Client: My target is a blue (type 1) copper domain-containing protein from a Deltaproteobacteria bacterium, possibly just one domain: MKNILLALVLTQIACSEKETEEGTCGTTHTVTTTDDSSDMESYMDFSPEDLTIAVGDCVNFVMSSTHNAVEVSQETYDSLGSTALDGGFEVGYGETQEIYFGEAGMHYYVCQPHAGGEMIGTITVE

The starting minibinder is: SKKLKFRNSKQAIKFIKQISELYEKGEAPLPDIQYIILLARYPIEKDPEYREEFEELLRQAEEYEREYLARSQ

Computed backbone of the complex, before any changes:
Amino acid sequence: MKNILLALVLTQIACSEKETEEGTCGTTHTVTTTDDSSDMESYMDFSPEDLTIAVGDCVNFVMSSTHNAVEVSQETYDSLGSTALDGGFEVGYGETQEIYFGEAGMHYYVCQPHAGGEMIGTITVE
Amino acid sequence: SKKLKFRNSKQAIKFIKQISELYEKGEAPLPDIQYIILLARYPIEKDPEYREEFEELLRQAEEYEREYLARSQ
Repeated sequence: MKNILLALVLTQIACSEKETEEGTCGTTHTVTTTDDSSDMESYMDFSPEDLTIAVGDCVNFVMSSTHNAVEVSQETYDSLGSTALDGGFEVGYGETQEIYFGEAGMHYYVCQPHAGGEMIGTITVE
Repeated sequence: SKKLKFRNSKQAIKFIKQISELYEKGEAPLPDIQYIILLARYPIEKDPEYREEFEELLRQAEEYEREYLARSQ
């Protein structure tokens, strides 16, 4: 038997779901709160107040027991209101939550009890 | 970032009143009440035009603090 059949081995790369990019932040940025109620300049701010991140980055919101972070419309932000945006993010009092930002755009958020005192923030994703 | 916090007595009064409305049910955390007391005292020293209004707001905030602490037993 002199006939050797050469089998073509086509290794089809299986589409295994490598979700590393979907479940993995690029850079994680941190937003904290100021919490010294005995100091007029060190209570009820987000730090940083305005943040610019890249598409695919995350923000880790670290809220103290006196502050929350609730996404709002630009109109609500501009008027120092506190009405939550339907489908927006919410980080509760004393919570730590990492949020992924996969699309370019603007996000506006407030501390609901303190929005009238300008405890407000922005995330710019670009 | 630099943010002006109540360099105007009128803005401070508006905020204190908004906070008071949110907390009339006795649900305000103690740090917020203490911060209102701080704010009410500061304009008294800096703006004599609003002195009487801030003295009344301070009296109200201190009464709230006493009642809050009594309930927290």

How does it sit?

Consultant: All structures and changes in binding here are computed, not measured. The binder lies across target loops. From its first helix, F15 rests on target M44, H114, G116 and G117, and L22 on P113. From its second, D32 hydrogen-bonds to target Y43 and H114, while Y35, L38, L39 and Y42 gather around M40. Binder loop residue K5 pairs with target D45. This design is our initial baseline.

Client: Does F15→L favour binding or disfavour it?

Consultant: Disfavours it, by prediction. The ring spans target M44, H114 and both glycines, whereas leucine yields no reliable pose. A flat face may suit that exposed backbone better than a branched chain.

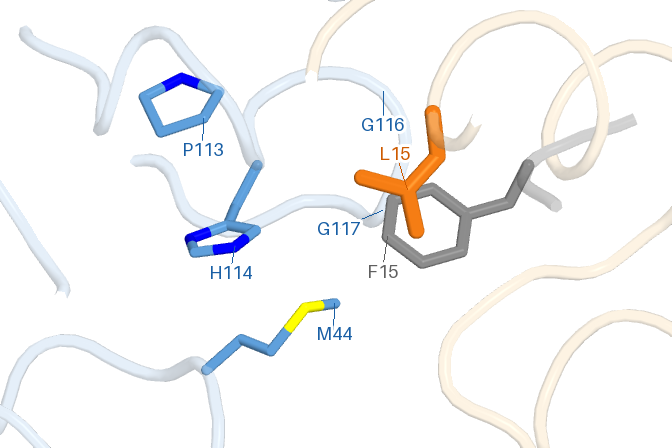
F15→L near target M44, H114 and G117, with the old side chain gray, the new orange and target residues blue. Throughout, dashed lines are the polar contacts of just the one model drawn; the description keeps to bonds found in a majority of the models.

Client: Is the binder improved by F15→D?

Consultant: It appears not; predicted binding hardly changes. Aspartate only grazes target Q112, P113 and G116, and the pose shifts. Binder K5 trades target D45 for E118, while binder K2 takes up D45. These salt bridges may compensate for the ring. The baseline keeps F15.

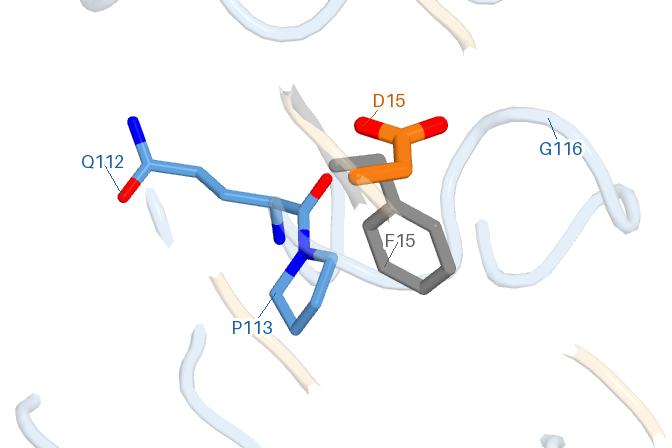
F15→D near target Q112, P113 and G116, with the old binder laid onto the new pose.

Client: Would it bind better or worse after Y23→M?

Consultant: Neither, it should be similar. Neither side chain makes lasting target contact from this first-helix position, so Y23 stays.

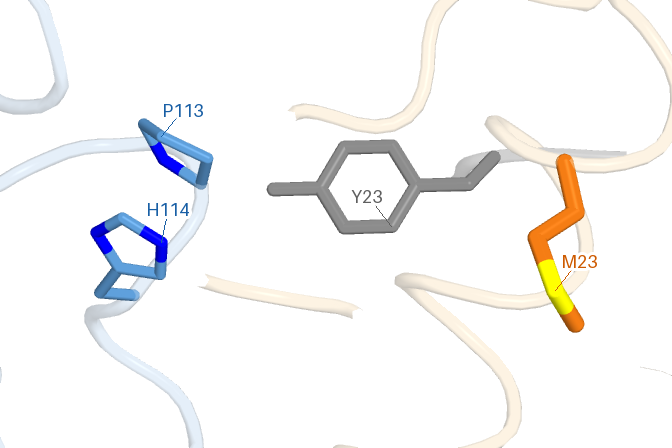
Y23→M with target P113 and H114.

Client: Does I19→W help or hinder?

Consultant: Neither, the predictions suggest. Isoleucine in the first helix skims target P113 and H114; tryptophan, despite its bulk, skims only P113. Binder R7 gains a salt bridge to target E118, but some second-helix contacts lapse. I19 stays.

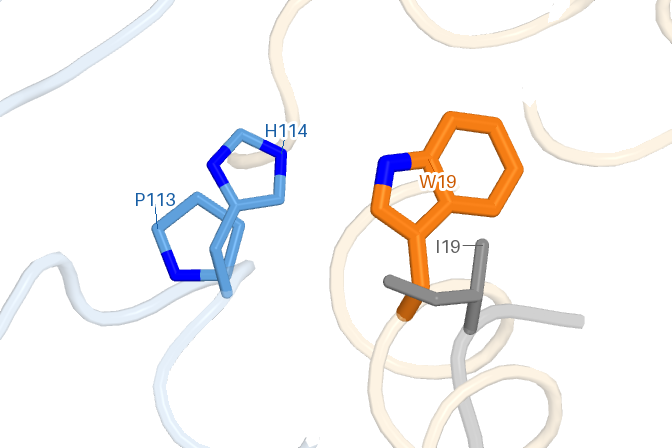
I19→W near target P113 and H114.

Client: Is the binder improved by F6→Y, Q18→W and L38→W together?

Consultant: It appears not; predicted binding worsens, with no dependable pose. In the baseline, F6 meets target G117, Q18 brushes G116, and L38 lies against S38, D39 and M40. Crowding is possible, but no single mutation can be blamed.

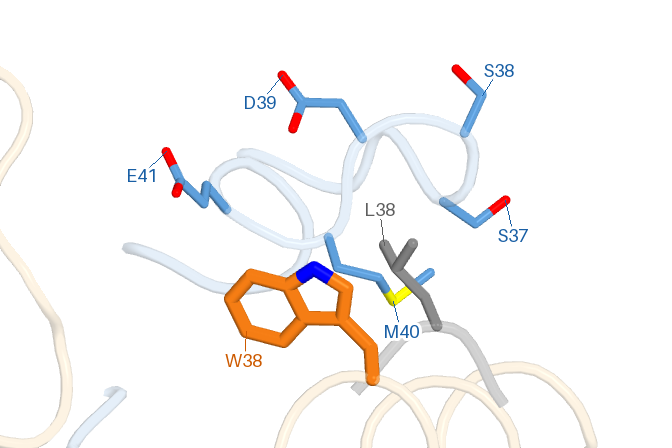
L38→W beside target S37 through E41.

Client: Better or worse after P31→F?

Consultant: Worse, apparently. Proline, early in the second helix, nestles against target Y43 and T66. With phenylalanine the predicted pose is uncertain, perhaps because a large, rigid ring fits poorly there.

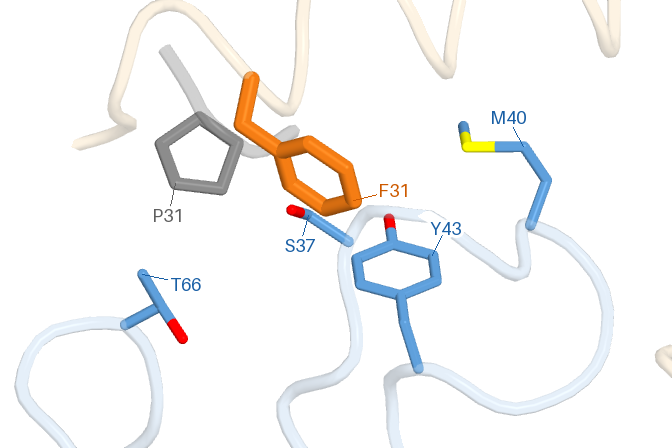
P31→F near target Y43 and T66.

Client: Does Y35→L favour binding?

Consultant: It seems neutral in the model. Tyrosine touches target S37, M40, Y43 and M44 and hydrogen-bonds to M40's backbone. Leucine retains only M40 and Y43, suggesting that this hydrophobic contact matters more than the hydrogen bond. The baseline keeps Y35.

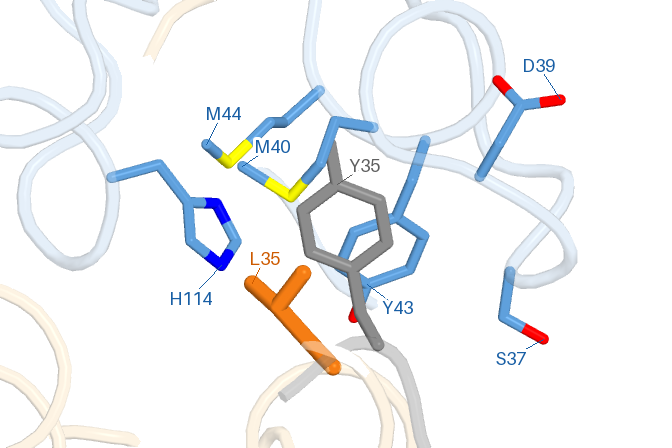
Y35→L near target M40, Y43 and M44.

Client: Is L38→H an improvement?

Consultant: It appears not; binding is predicted to weaken. Leucine's contacts with target S38, D39 and M40 give way to an unresolved pose. Polar histidine is plausibly a poorer partner for methionine.

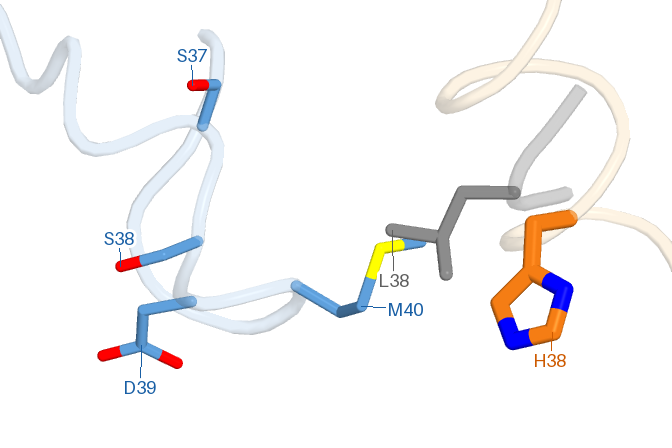
L38→H beside target S37 through M40.

Client: Would it bind better or worse after F6→Y alone?

Consultant: Far better, by prediction, and this variant becomes the baseline. The contacts don't explain why. Phenylalanine in this loop touches target G117, whereas tyrosine has no stable partner, and binder Y35 and L38 each give up some contact.

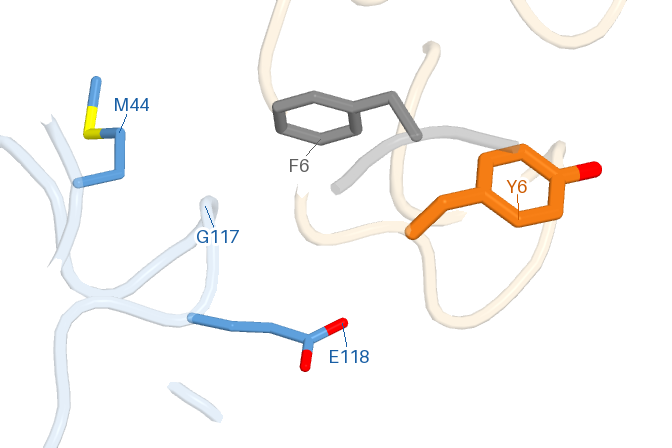
F6→Y with target M44, G117 and E118.

Client: Do K2→T, R7→M and Y35→R favour binding or disfavour it?

Consultant: They strongly disfavour it in the model, leaving no trustworthy pose. In the baseline, loop residues K2 and R7 meet target E41 and E118, and Y35 covers M40, Y43 and M44. Removing positive charges near acids could hurt, as could putting one on a hydrophobic patch; this variant cannot separate them.

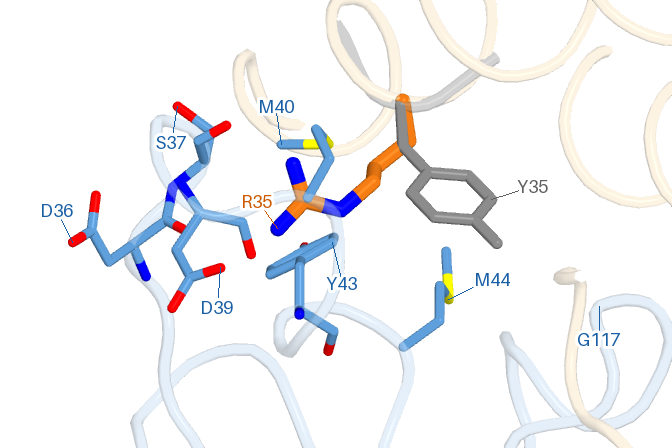
Y35→R near target M40, Y43 and M44, with the variant laid onto the earlier pose.

Client: Is the binder improved by L38→E?

Consultant: It appears not; predicted binding is far worse. Leucine leans on target M40, but glutamate finds no lasting contact. The pose shifts, and binder K5 and Q34 lose hydrogen bonds to target E118 and S37. As with histidine, losing a nonpolar partner for M40 may be the cost, here perhaps compounded by nearby target acids.

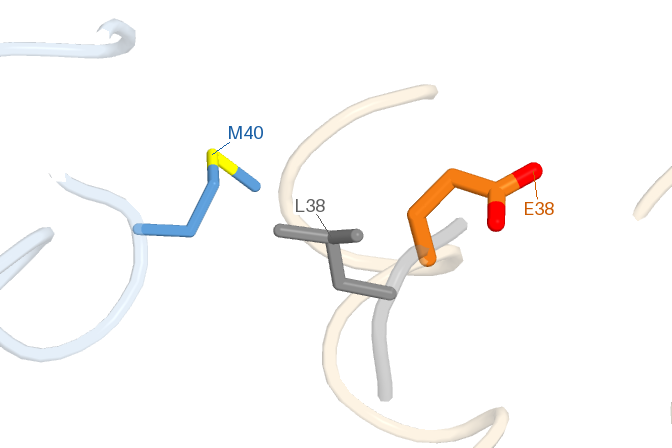
L38→E with target M40.

Client: Better or worse after Y6→F, S20→M and P43→A?

Consultant: Better, the prediction says, and all three enter the baseline. None of these binder positions holds a steady target contact before or after. Methionine and alanine generally suit helices better than serine and proline, so positions 20 in the first helix and 43 in the second might steady the fold. That is inference, and no mutation can be credited individually.

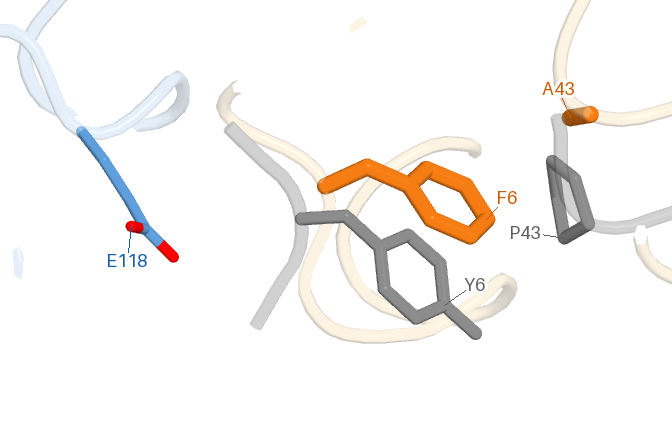
Y6→F and P43→A with target E118.

Client: Do K2→Y, Q11→V and F15→K help or hinder?

Consultant: They hinder predicted binding severely. Binder position 2 moves from brushing target E41, S42 and D45 to resting on M40. Valine loses Q11's hydrogen bond to the G116 backbone, and lysine merely grazes G117 where F15 covered a broad patch. Binder Q18 and I19 gain contacts, but K5 loses its salt bridge to target E49. The blame cannot be divided.

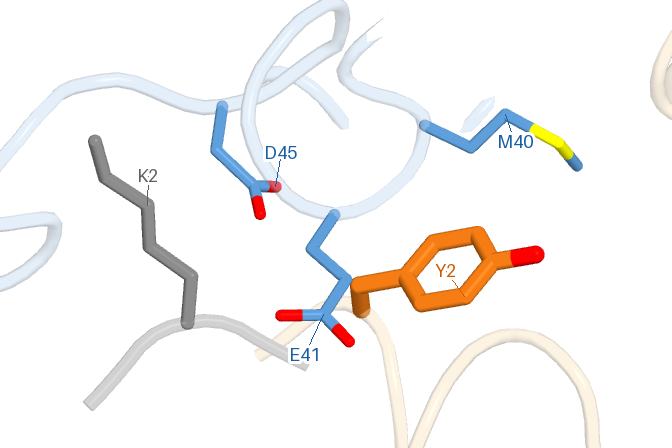
K2→Y near target M40, E41 and D45, with the old binder laid onto the new pose.

Client: Is the binder improved by Q11→I?

Consultant: It appears not; the prediction is about level. This first-helix position swaps its hydrogen bond to target G116 for nonpolar contact with L80, possibly an even trade. Q11 stays.

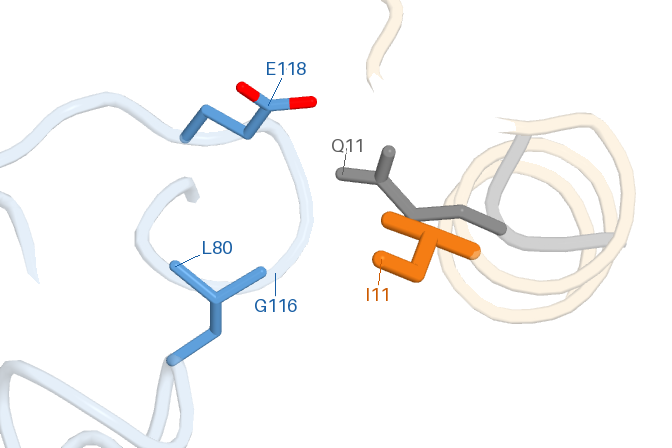
Q11→I near target L80, G116 and E118.

Client: Better or worse after K3→R?

Consultant: Neither, it should be similar. Lysine in this loop just reaches target E41; arginine makes a backbone-to-backbone hydrogen bond with it and a salt bridge to E118. Binder K5 and R7 already engage E118, so another partner may add little. K3 stays.

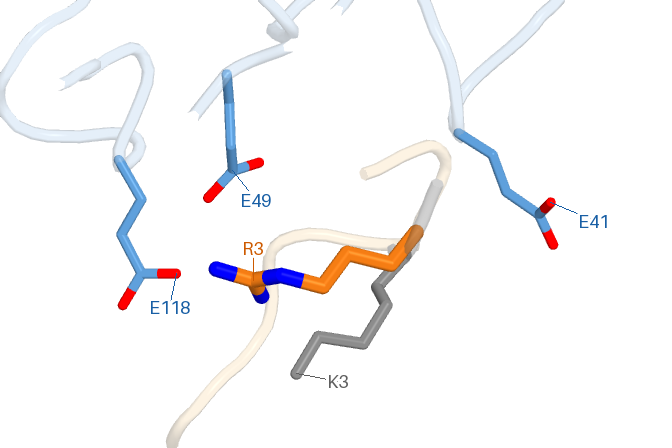
K3→R near target E41, E49 and E118.

Client: Do L4→K, Q11→Y and Y35→L favour binding or disfavour it?

Consultant: Strongly disfavour it, according to the model. Lysine leaves the loop's contact with target M40 and only skims E41 and E118. Tyrosine at 11 trades target G116 for L80, and L35 keeps Y43 and M44 but not M40. Binder L38 loses M40 too, and K5 its bridge to E49. Y35→L alone was tolerated on an earlier baseline, so the combined retreat from M40 may matter.

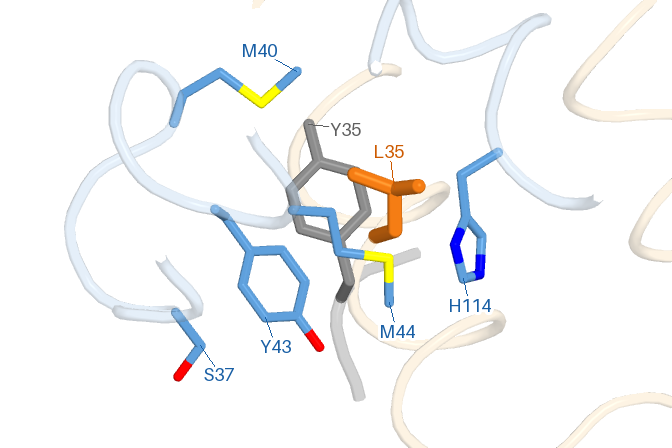
Y35→L near target M40, Y43 and M44.

Client: Is P31→L an improvement?

Consultant: It appears not; predicted binding is much the same. Leucine keeps target T66, leaves Y43 and reaches D35 and S37. Its backbone hydrogen-bonds to S37 while binder Q34 loses its bond there. Being smaller and more flexible than phenylalanine may let it fit. P31 stays.

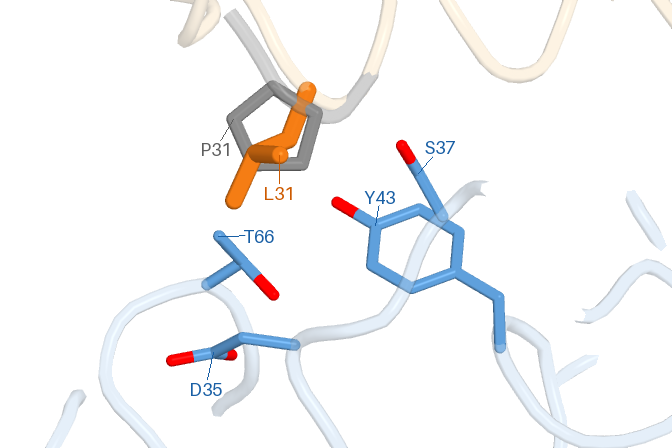
P31→L near target D35, S37, Y43 and T66.

Client: Which design comes out best overall?

Consultant: The one from the Y6→F, S20→M and P43→A variant: SKKLKFRNSKQAIKFIKQIMELYEKGEAPLPDIQYIILLARYAIEKDPEYREEFEELLRQAEEYEREYLARSQ

It is predicted to bind far better than the start, with a confidently modelled interface. Since position 6 is phenylalanine again, only S20→M and P43→A distinguish it, and neither steadily touches the target.

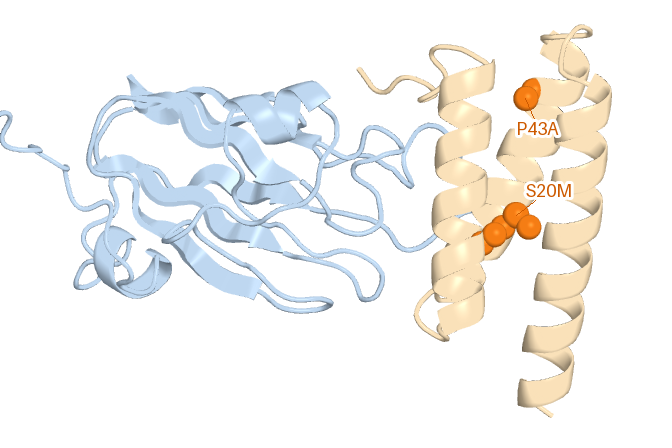
The final complex, target pale blue and binder pale orange, with side chains that differ from the start as orange spheres.

Client: So what does this target want from a binder?

Consultant: The predictions favour hydrophobic cover for target M40, supplied by binder L4, Y35, L38 and L39. Leucine at 38 fares better than histidine or glutamate, while 35 accepts tyrosine or, as a lone change, leucine. They favour phenylalanine over leucine at 15, against target M44, H114, G116 and G117, although aspartate holds level in a shifted pose. At 31, beside target T66, proline or leucine serves, but a bulky phenylalanine is best avoided.

Around that core, the favoured design has binder L22 on target P113, D32 hydrogen-bonding to Y43 and H114, and positive K5 and R7 facing the acids D45, E49 and E118, though the predictions test none of these singly. Binder position 11 accepts either a hydrogen-bond donor for G116 or isoleucine against L80. Avoid combinations that uncover M40 or strip those salt bridges, and consider helix-friendly residues away from the interface, since an extra contact alone need not improve predicted binding.